User: The target is a Myb/SANT-like domain-containing protein from Dendrobium, and the sequence here may be just one domain of it.

Target sequence: MRKQRECGPPTTWDIDSTLLYCDICIGEIELGNRPNTHFNKEGWTNLMNKFNSRTEKSYDRTQLKNKWDQLKKDWKLWKDLLRG

The starting design is a 94-residue minibinder: MIKDLENLTEEEAKEILEEFKKKSGIKSKEEAFQAFDVAVRMFRIEALSSDEDEIKEILEHLKVYKRIFEKLGFTNYPPYKYLEIYIAEIEALQ

Predicted complex (target, then binder):
């Protein structure tokens, strides 16, 4: 069991890694790991493990949550455009 | 609120895209398509966690964006294909 994860360089997010992250999030929701508006502990653990394994990066939970928050903010911009 | 897909004009569609680019700081059409590709996935994510009424609202949003792409002639770009796919998938949840 890891006690802490090495904090690497600043995150870099190209389109391919961003889309992969979204797809992994969809999978965790399908597993029931976002029962309300928040991923649970298992969800964050799985997101971190799956994303880092597939991209060979070492992002921690905070870096992934910051990306999630950015995606939600950007998505709300698209949603709000249609309200006028 | 998106009210009338049949009456959406090309000028209205252009205004929506330009407003997105202005508010997001995105300057190129390619970057806007990439951002929209991500946004469509977020709409799908929210539909998976939503009740029936919220799913209907999400479908309305996606259908408006699909119509915008049609009005602007963007039907051969990848985001349009994803709109078609995700609308069908979300309708299957109904």
């Amino acid at each position: 069991m890891r006690k802490q994860r090495e904090c690497g360089p600043p995150t870099t997010w190209d389109i391919d890694s961003t889309l992969l992250y979204c797809d992994i999030c969809i999978g965790e929701i399908e597993l029931g790991n976002r029962p309300n508006t928040h991923f649970n502990k298992e969800g964050w653990t799985n997101l971190m493990n799956k994303f880092n394994s597939r991209t060979e990066k070492s992002y921690d939970r905070t870096q992934l949550k910051n990306k999630w928050d950015q995606l939600k903010k950007d998505w709300k911009l698209w949603k709000d455009l249609l309200r006028g | 609120m998106i009210k009338d897909l049949e009456n959406l004009t090309e000028e209205e569609a252009k205004e929506i895209l330009e407003e997105f680019k202005k508010k997001s700081g995105i300057k190129s059409k390619e970057e806007a398509f990439q951002a929209f590709d991500v946004a469509v996935r977020m709409f799908r994510i929210e539909a998976l966690s939503s009740d029936e009424d919220e799913i209907k609202e999400i479908l309305e949003h996606l259908k408006v964006y699909k119509r915008i792409f049609e009005k602007l002639g963007f039907t051969n770009y990848p985001p349009y294909k994803y709109l078609e796919i995700y609308i069908a998938e979300i309708e299957a949840l109904q």

What site does it cover?

Model: The site is mostly helical. One target stretch presents I15, T18, L19, C22, I26 and I29 beside the acidic D23 and E30. Another presents W68, W75 and W78 among leucines and lysines. The binder's second helix spans both, while its first and third helices meet the region from target L77 to R83. All structures and binding outcomes here are computational predictions about the interface, and no experiment supports them.

User: The first trial is F36S. Binder F36, in helix 2, rests against target W78. What happens?

Model: The mutation is predicted to diminish binding. Serine makes no lasting target contact, and binder Y65 loses its hydrogen bond to the W78 backbone. Serine is probably too small and polar to cover the tryptophan. The starting design remains the current lead.

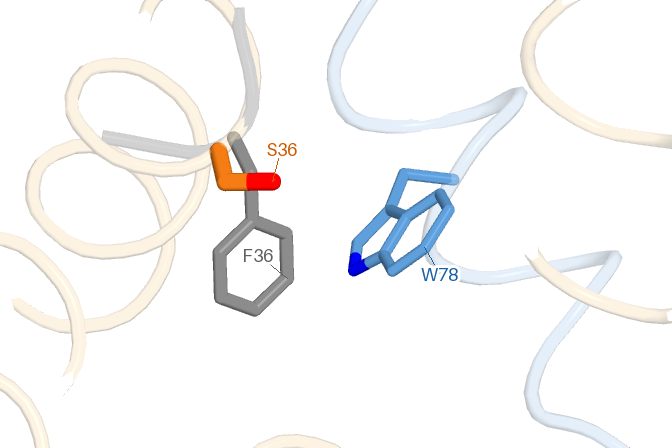
F36S is shown beside target W78, with the old side chain gray, the new one orange and the target residue blue. Dashes in these pictures mark polar contacts in a single prediction; a bond that most other predictions lack is treated as absent in the text.

User: What about M42D? This helix 2 methionine lies among target W68, L71, K72 and W75.

Model: The modelled interface deteriorates sharply. The binder cannot be placed with confidence, so there are no new contacts to interpret. A likely cause is the cost of burying a short, charged side chain among largely nonpolar neighbours.

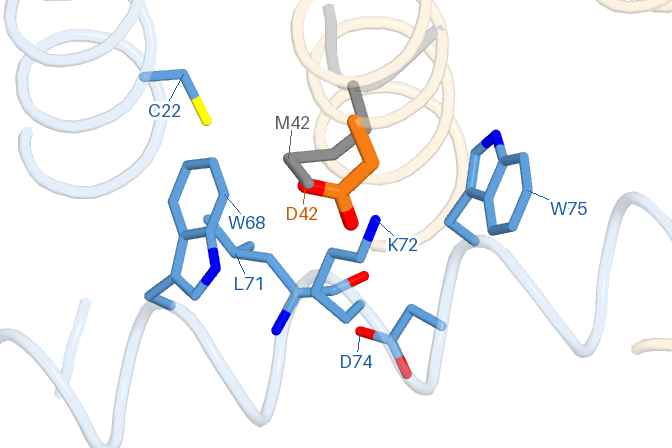
M42D is shown with target C22, W68, L71, K72, D74 and W75.

User: Next door, binder F43 touches target W75 and K79. How does F43Y fare?

Model: It is predicted to boost binding, and F43Y is carried forward in the current lead. Tyrosine touches the same residues, so the contacts alone do not explain the gain. Its hydroxyl may suit the polar surroundings of the lysine while the ring still covers W75.

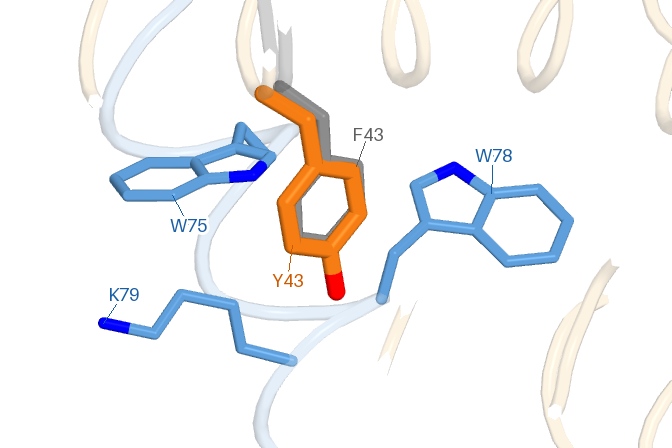
F43Y appears with target W75, W78 and K79.

User: In helix 3, binder Y65 lies against target W78 and L82 and hydrogen-bonds to the W78 backbone. What does Y65F do?

Model: The modelled interface deteriorates greatly. Phenylalanine still meets W78 and L82 but has no hydroxyl for the hydrogen bond. That bond probably matters a good deal, since gains elsewhere, including a salt bridge from binder E46 to target K79, do not compensate.

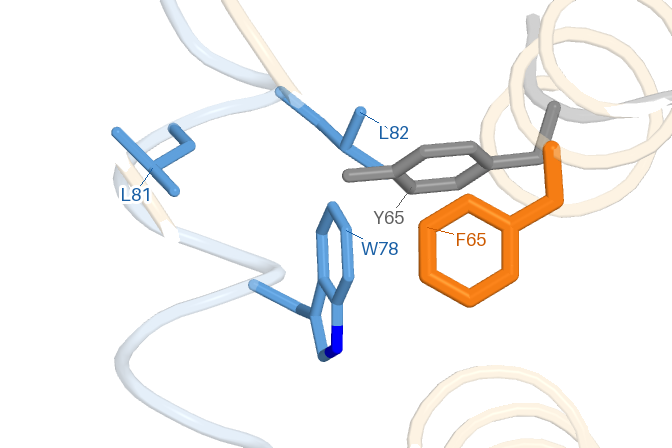
Y65F is drawn with target W78, L81 and L82.

User: And Y43G, which removes the binder ring lying against target W75 and K79?

Model: This is predicted to diminish binding severely. Glycine only grazes W75, and binder I16 loses touch with target L81. The missing ring probably leaves the tryptophan uncovered, and glycine may also loosen helix 2.

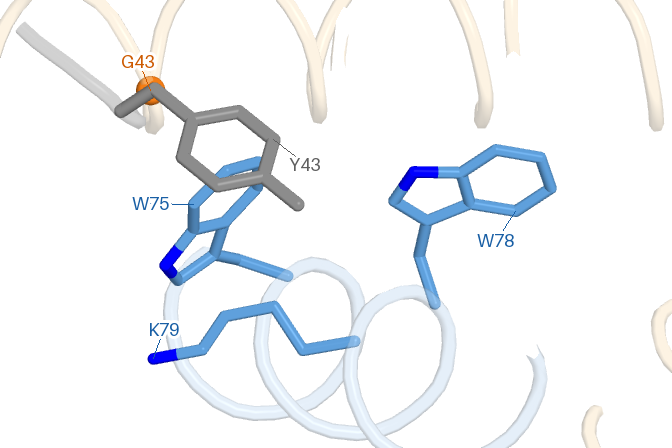
Y43G is shown near target W75, W78 and K79.

User: Binder Q34, early in helix 2, contacts target I15. What comes of Q34S?

Model: The modelled interface is essentially unchanged, and the current lead keeps glutamine. Serine also reaches I15, which suggests that a small polar residue is enough here.

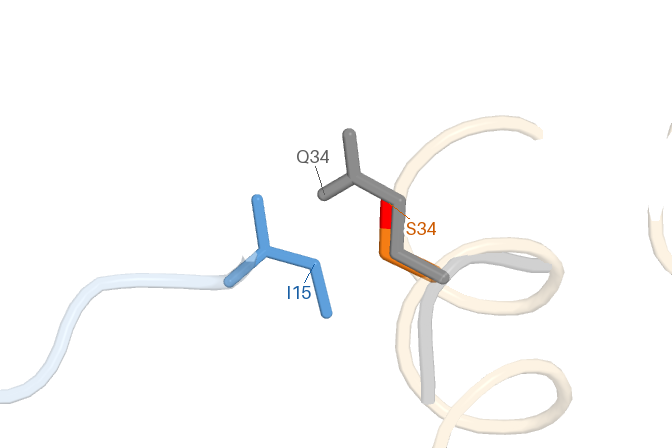
Q34S appears beside target I15.

User: Near the other end of that helix, binder L48 touches target I29. How about L48Y?

Model: Predicted binding stays about level, so leucine is retained. Tyrosine keeps I29 and both touches and hydrogen-bonds to target E30, while binder S49 gains a hydrogen bond to the backbone of target N36. These added bonds may do little more than replace bonds to water.

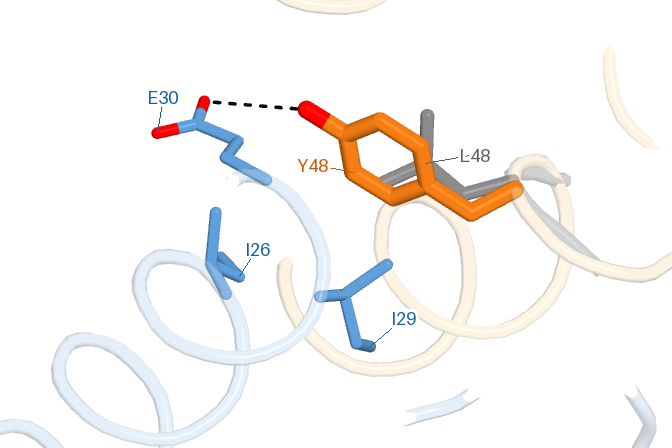
L48Y is drawn with target I26, I29 and E30.

User: Y65K puts lysine in place of the binder tyrosine that meets target L82 and W78, including its backbone. What is the result?

Model: The mutation is predicted to diminish binding greatly. Lysine still reaches W78 and L82, but the backbone hydrogen bond disappears, as does the salt bridge between binder E57 and target R83. A flexible, charged chain seems a poor substitute for a ring that holds a hydroxyl in position.

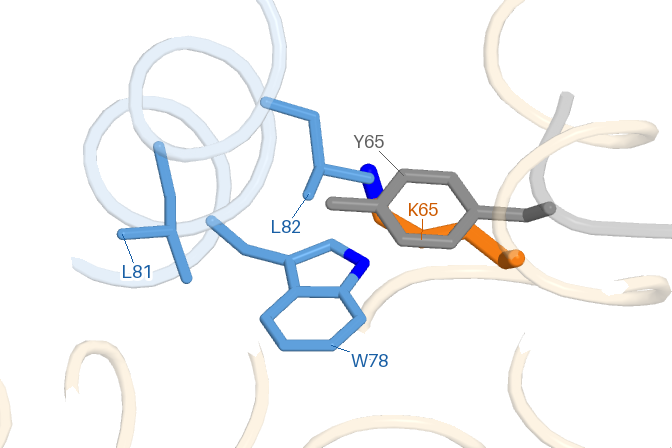
Y65K appears with target W78, L81 and L82.

User: Binder R41, in helix 2, lies along target L19 and C22 and forms a salt bridge with target D23. What does R41Y do?

Model: The modelled interface deteriorates badly. Tyrosine keeps L19 and C22, adds target I26 and hydrogen-bonds to D23, but cannot pair with its charge. The salt bridge from binder R44 to target E30 also goes. This acidic patch appears to need positive partners more than extra contact area.

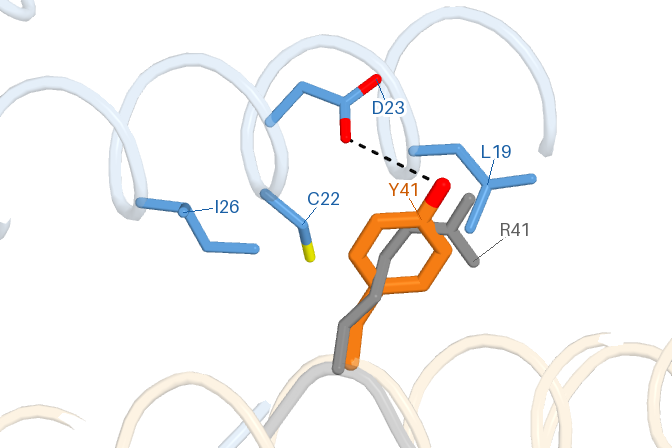
R41Y is shown with target L19, C22, D23 and I26.

User: In helix 1, binder F20 sits against target L77, W78 and L81. How does F20M compare?

Model: Predicted binding holds about steady, and the current lead keeps phenylalanine. Methionine reaches the same residues, although binder K23 slips off L77. Its long, flexible, nonpolar chain can apparently stand in for the ring.

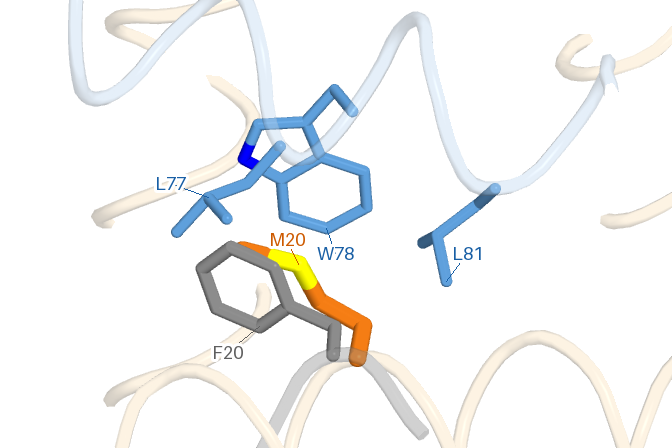
F20M is drawn beside target L77, W78 and L81.

User: What happens with Y43A, where the binder tyrosine contacts target W75 and K79?

Model: It is predicted to diminish binding sharply. Alanine touches only W75, and nearby contacts rearrange, with binder E46 gaining a hydrogen bond to W75 but losing its salt bridge to target R34. Alanine favors helices, so the loss of the ring is a likelier common explanation for this and the glycine result than a loosened helix.

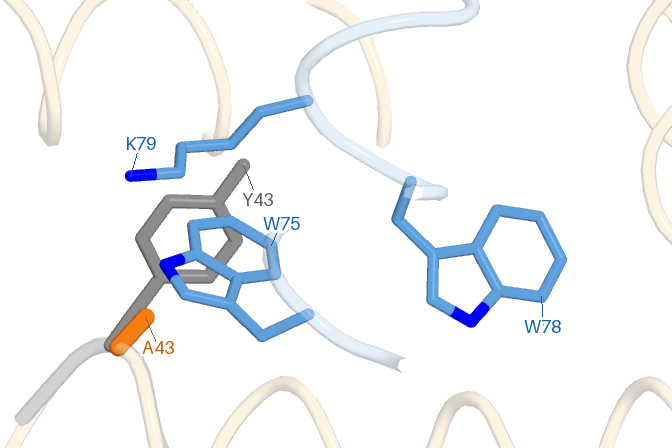
Y43A appears near target W75, W78 and K79.

User: Y65L swaps out the binder ring that rests on target W78 and L82 and bonds to the W78 backbone. How does it fare?

Model: The modelled interface deteriorates. Leucine keeps the nonpolar contacts but, like phenylalanine and lysine, lacks the hydrogen bond, which again points to the hydroxyl. The contacts do not show why leucine costs less than those substitutions.

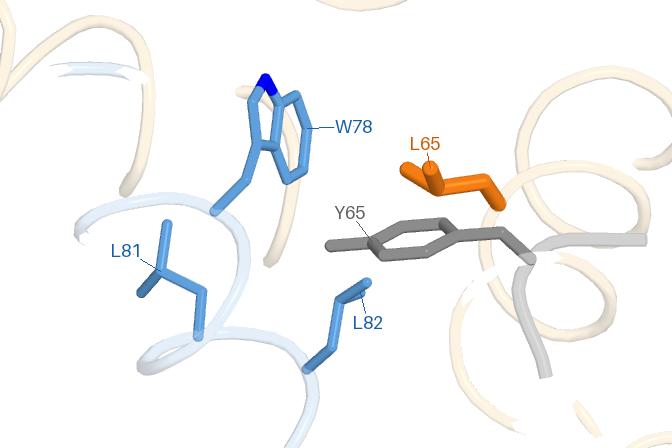
Y65L is shown with target W78, L81 and L82.

User: In the current lead, binder M42 touches target L71, K72 and W75. What about M42E?

Model: This mutation is predicted to diminish binding severely. Glutamate stays against L71 and W75 and makes a hydrogen bond to the W75 backbone, but loses K72. As with aspartate, the penalty probably comes from placing an acid in a mostly hydrophobic pocket.

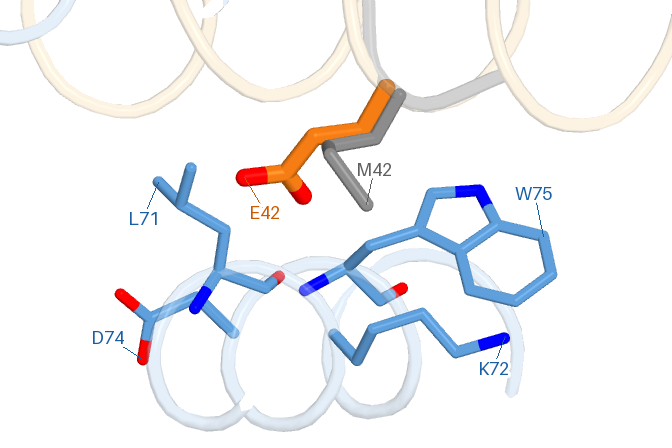
M42E is drawn with target L71, K72, D74 and W75.

User: And Q34L, at the binder glutamine next to target I15?

Model: The modelled interface deteriorates greatly. Leucine touches I15 just as glutamine and serine do, so the contacts offer no explanation. The position may prefer a polar residue despite its nonpolar neighbour.

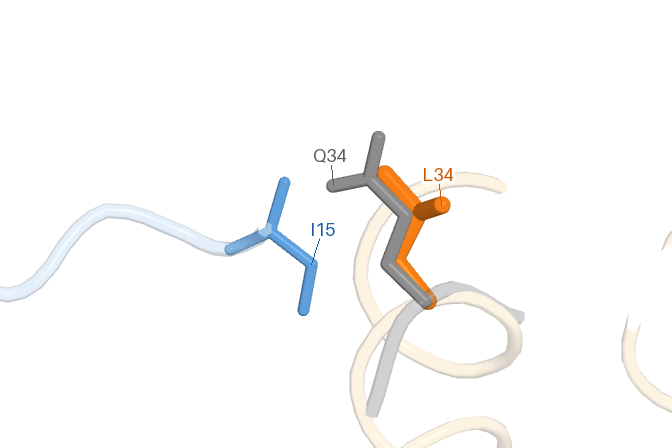
Q34L is shown beside target I15.

User: What does F20L do to the binder ring lying across target L77, W78 and L81?

Model: It is predicted to diminish binding. Leucine holds W78 and L81 but misses L77, which binder K23 also leaves. Methionine tolerates that same K23 loss while touching L77 itself, so leucine's shorter reach is the likelier problem.

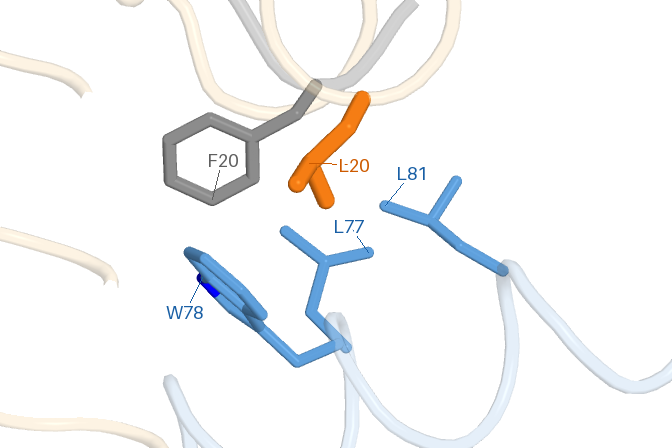
F20L appears with target L77, W78 and L81.

User: How about M42W, replacing the binder methionine that meets target L71, K72 and W75?

Model: The modelled interface improves, and M42W joins F43Y in the current lead. Tryptophan keeps those neighbours and also reaches target W68, while binder L48 gains target I26 and E30. Some contacts go, including binder Y43 with target K79 and the salt bridge from binder E46 to target R34. The large indole ring probably fills this hydrophobic pocket well enough to outweigh them.

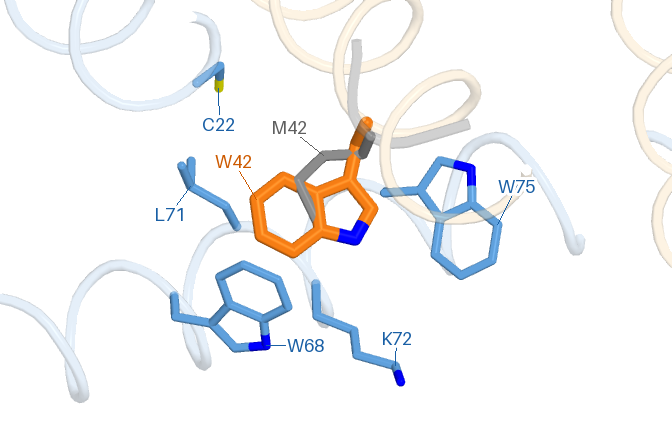
M42W is shown with target C22, W68, L71, K72 and W75.

User: Binder F36 still rests on target W78. What comes of F36L?

Model: The mutation is predicted to diminish binding. Leucine maintains the W78 contact, though binder K23 loses target L77. Since both serine and leucine fall short here, a broad aromatic ring may be the better partner for this tryptophan.

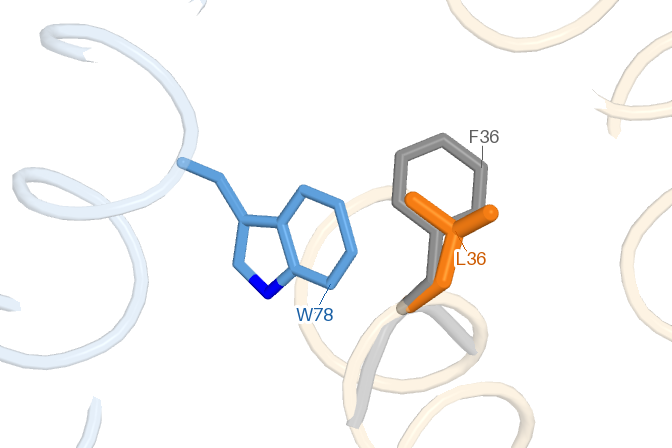
F36L is drawn beside target W78.

User: Binder S24, in helix 1, only brushes target L77. What does S24M do?

Model: The modelled interface deteriorates sharply. Methionine settles against L77, but binder F20 and K23 both lose their contact with it. The larger side chain seems to crowd out its own neighbours.

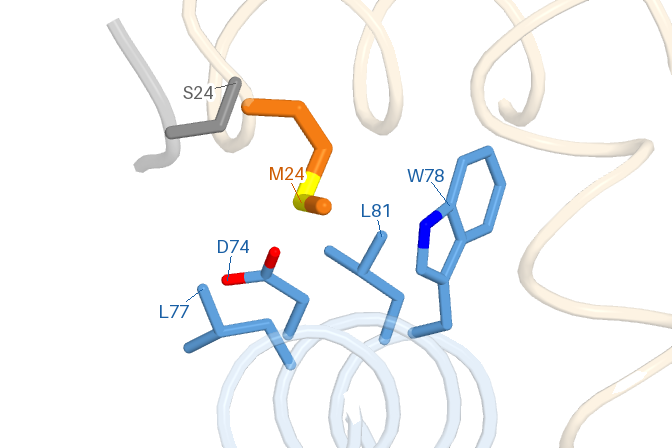
S24M appears with target D74, L77, W78 and L81.

User: Binder A39, in helix 2, sits against target W78. How does A39I fare?

Model: It is predicted to diminish binding. Isoleucine touches target W75 as well as W78, but binder F20 loses target L77 and L81, and binder K23 loses L77. The branched side chain may wedge the target away from helix 1.

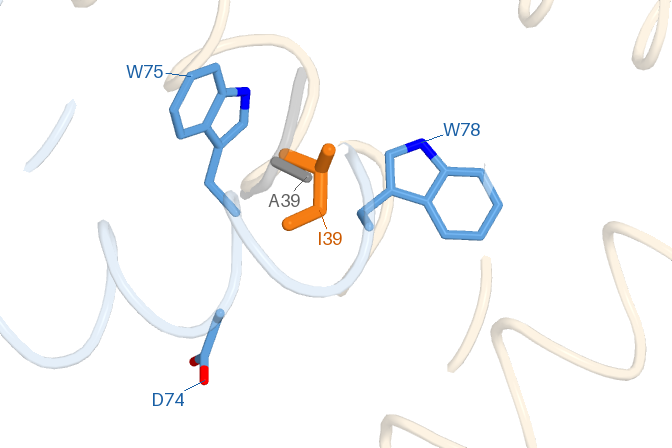
A39I is shown with target D74, W75 and W78.

User: Which design is best overall?

Model: It is the one carrying F43Y and M42W: MIKDLENLTEEEAKEILEEFKKKSGIKSKEEAFQAFDVAVRWYRIEALSSDEDEIKEILEHLKVYKRIFEKLGFTNYPPYKYLEIYIAEIEALQ

Together, these mutations are predicted to boost binding greatly over the starting design, and the interface is modelled with confidence.

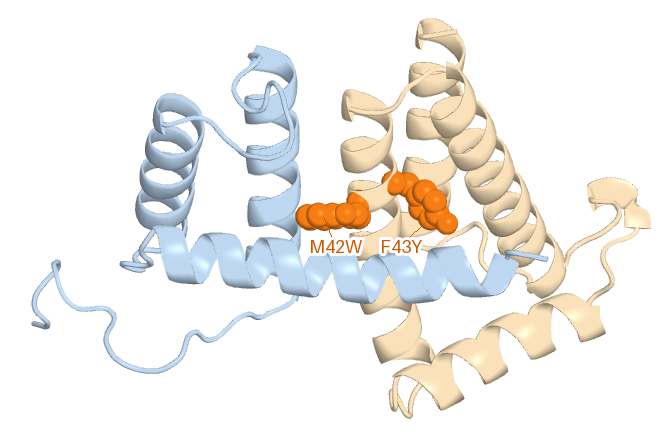
The whole complex is shown with the target pale blue, the binder pale orange and the side chains from M42W and F43Y as orange spheres.

User: What does this target want from a binder?

Model: The predictions favor aromatic side chains against the target's tryptophans. On binder helix 2, that means tryptophan at 42 among target W68, L71, K72 and W75, tyrosine at 43 against target W75, and phenylalanine at 36 against target W78. Binder position 20 does best with a nonpolar side chain long enough to span target L77, W78 and L81, whether phenylalanine or methionine.

They also favor specific polar partners: tyrosine at binder 65, to hydrogen-bond with the backbone of target W78, and arginine at binder 41, to pair with target D23. Binder position 34 accepts glutamine or serine, and 48 accepts leucine or tyrosine.

In the binder, the predictions argue against acids at 42, small residues at 36 or 43, leucine at 20, 34 or 36, and added bulk at 24 or 39, where a new contact comes at the expense of existing ones.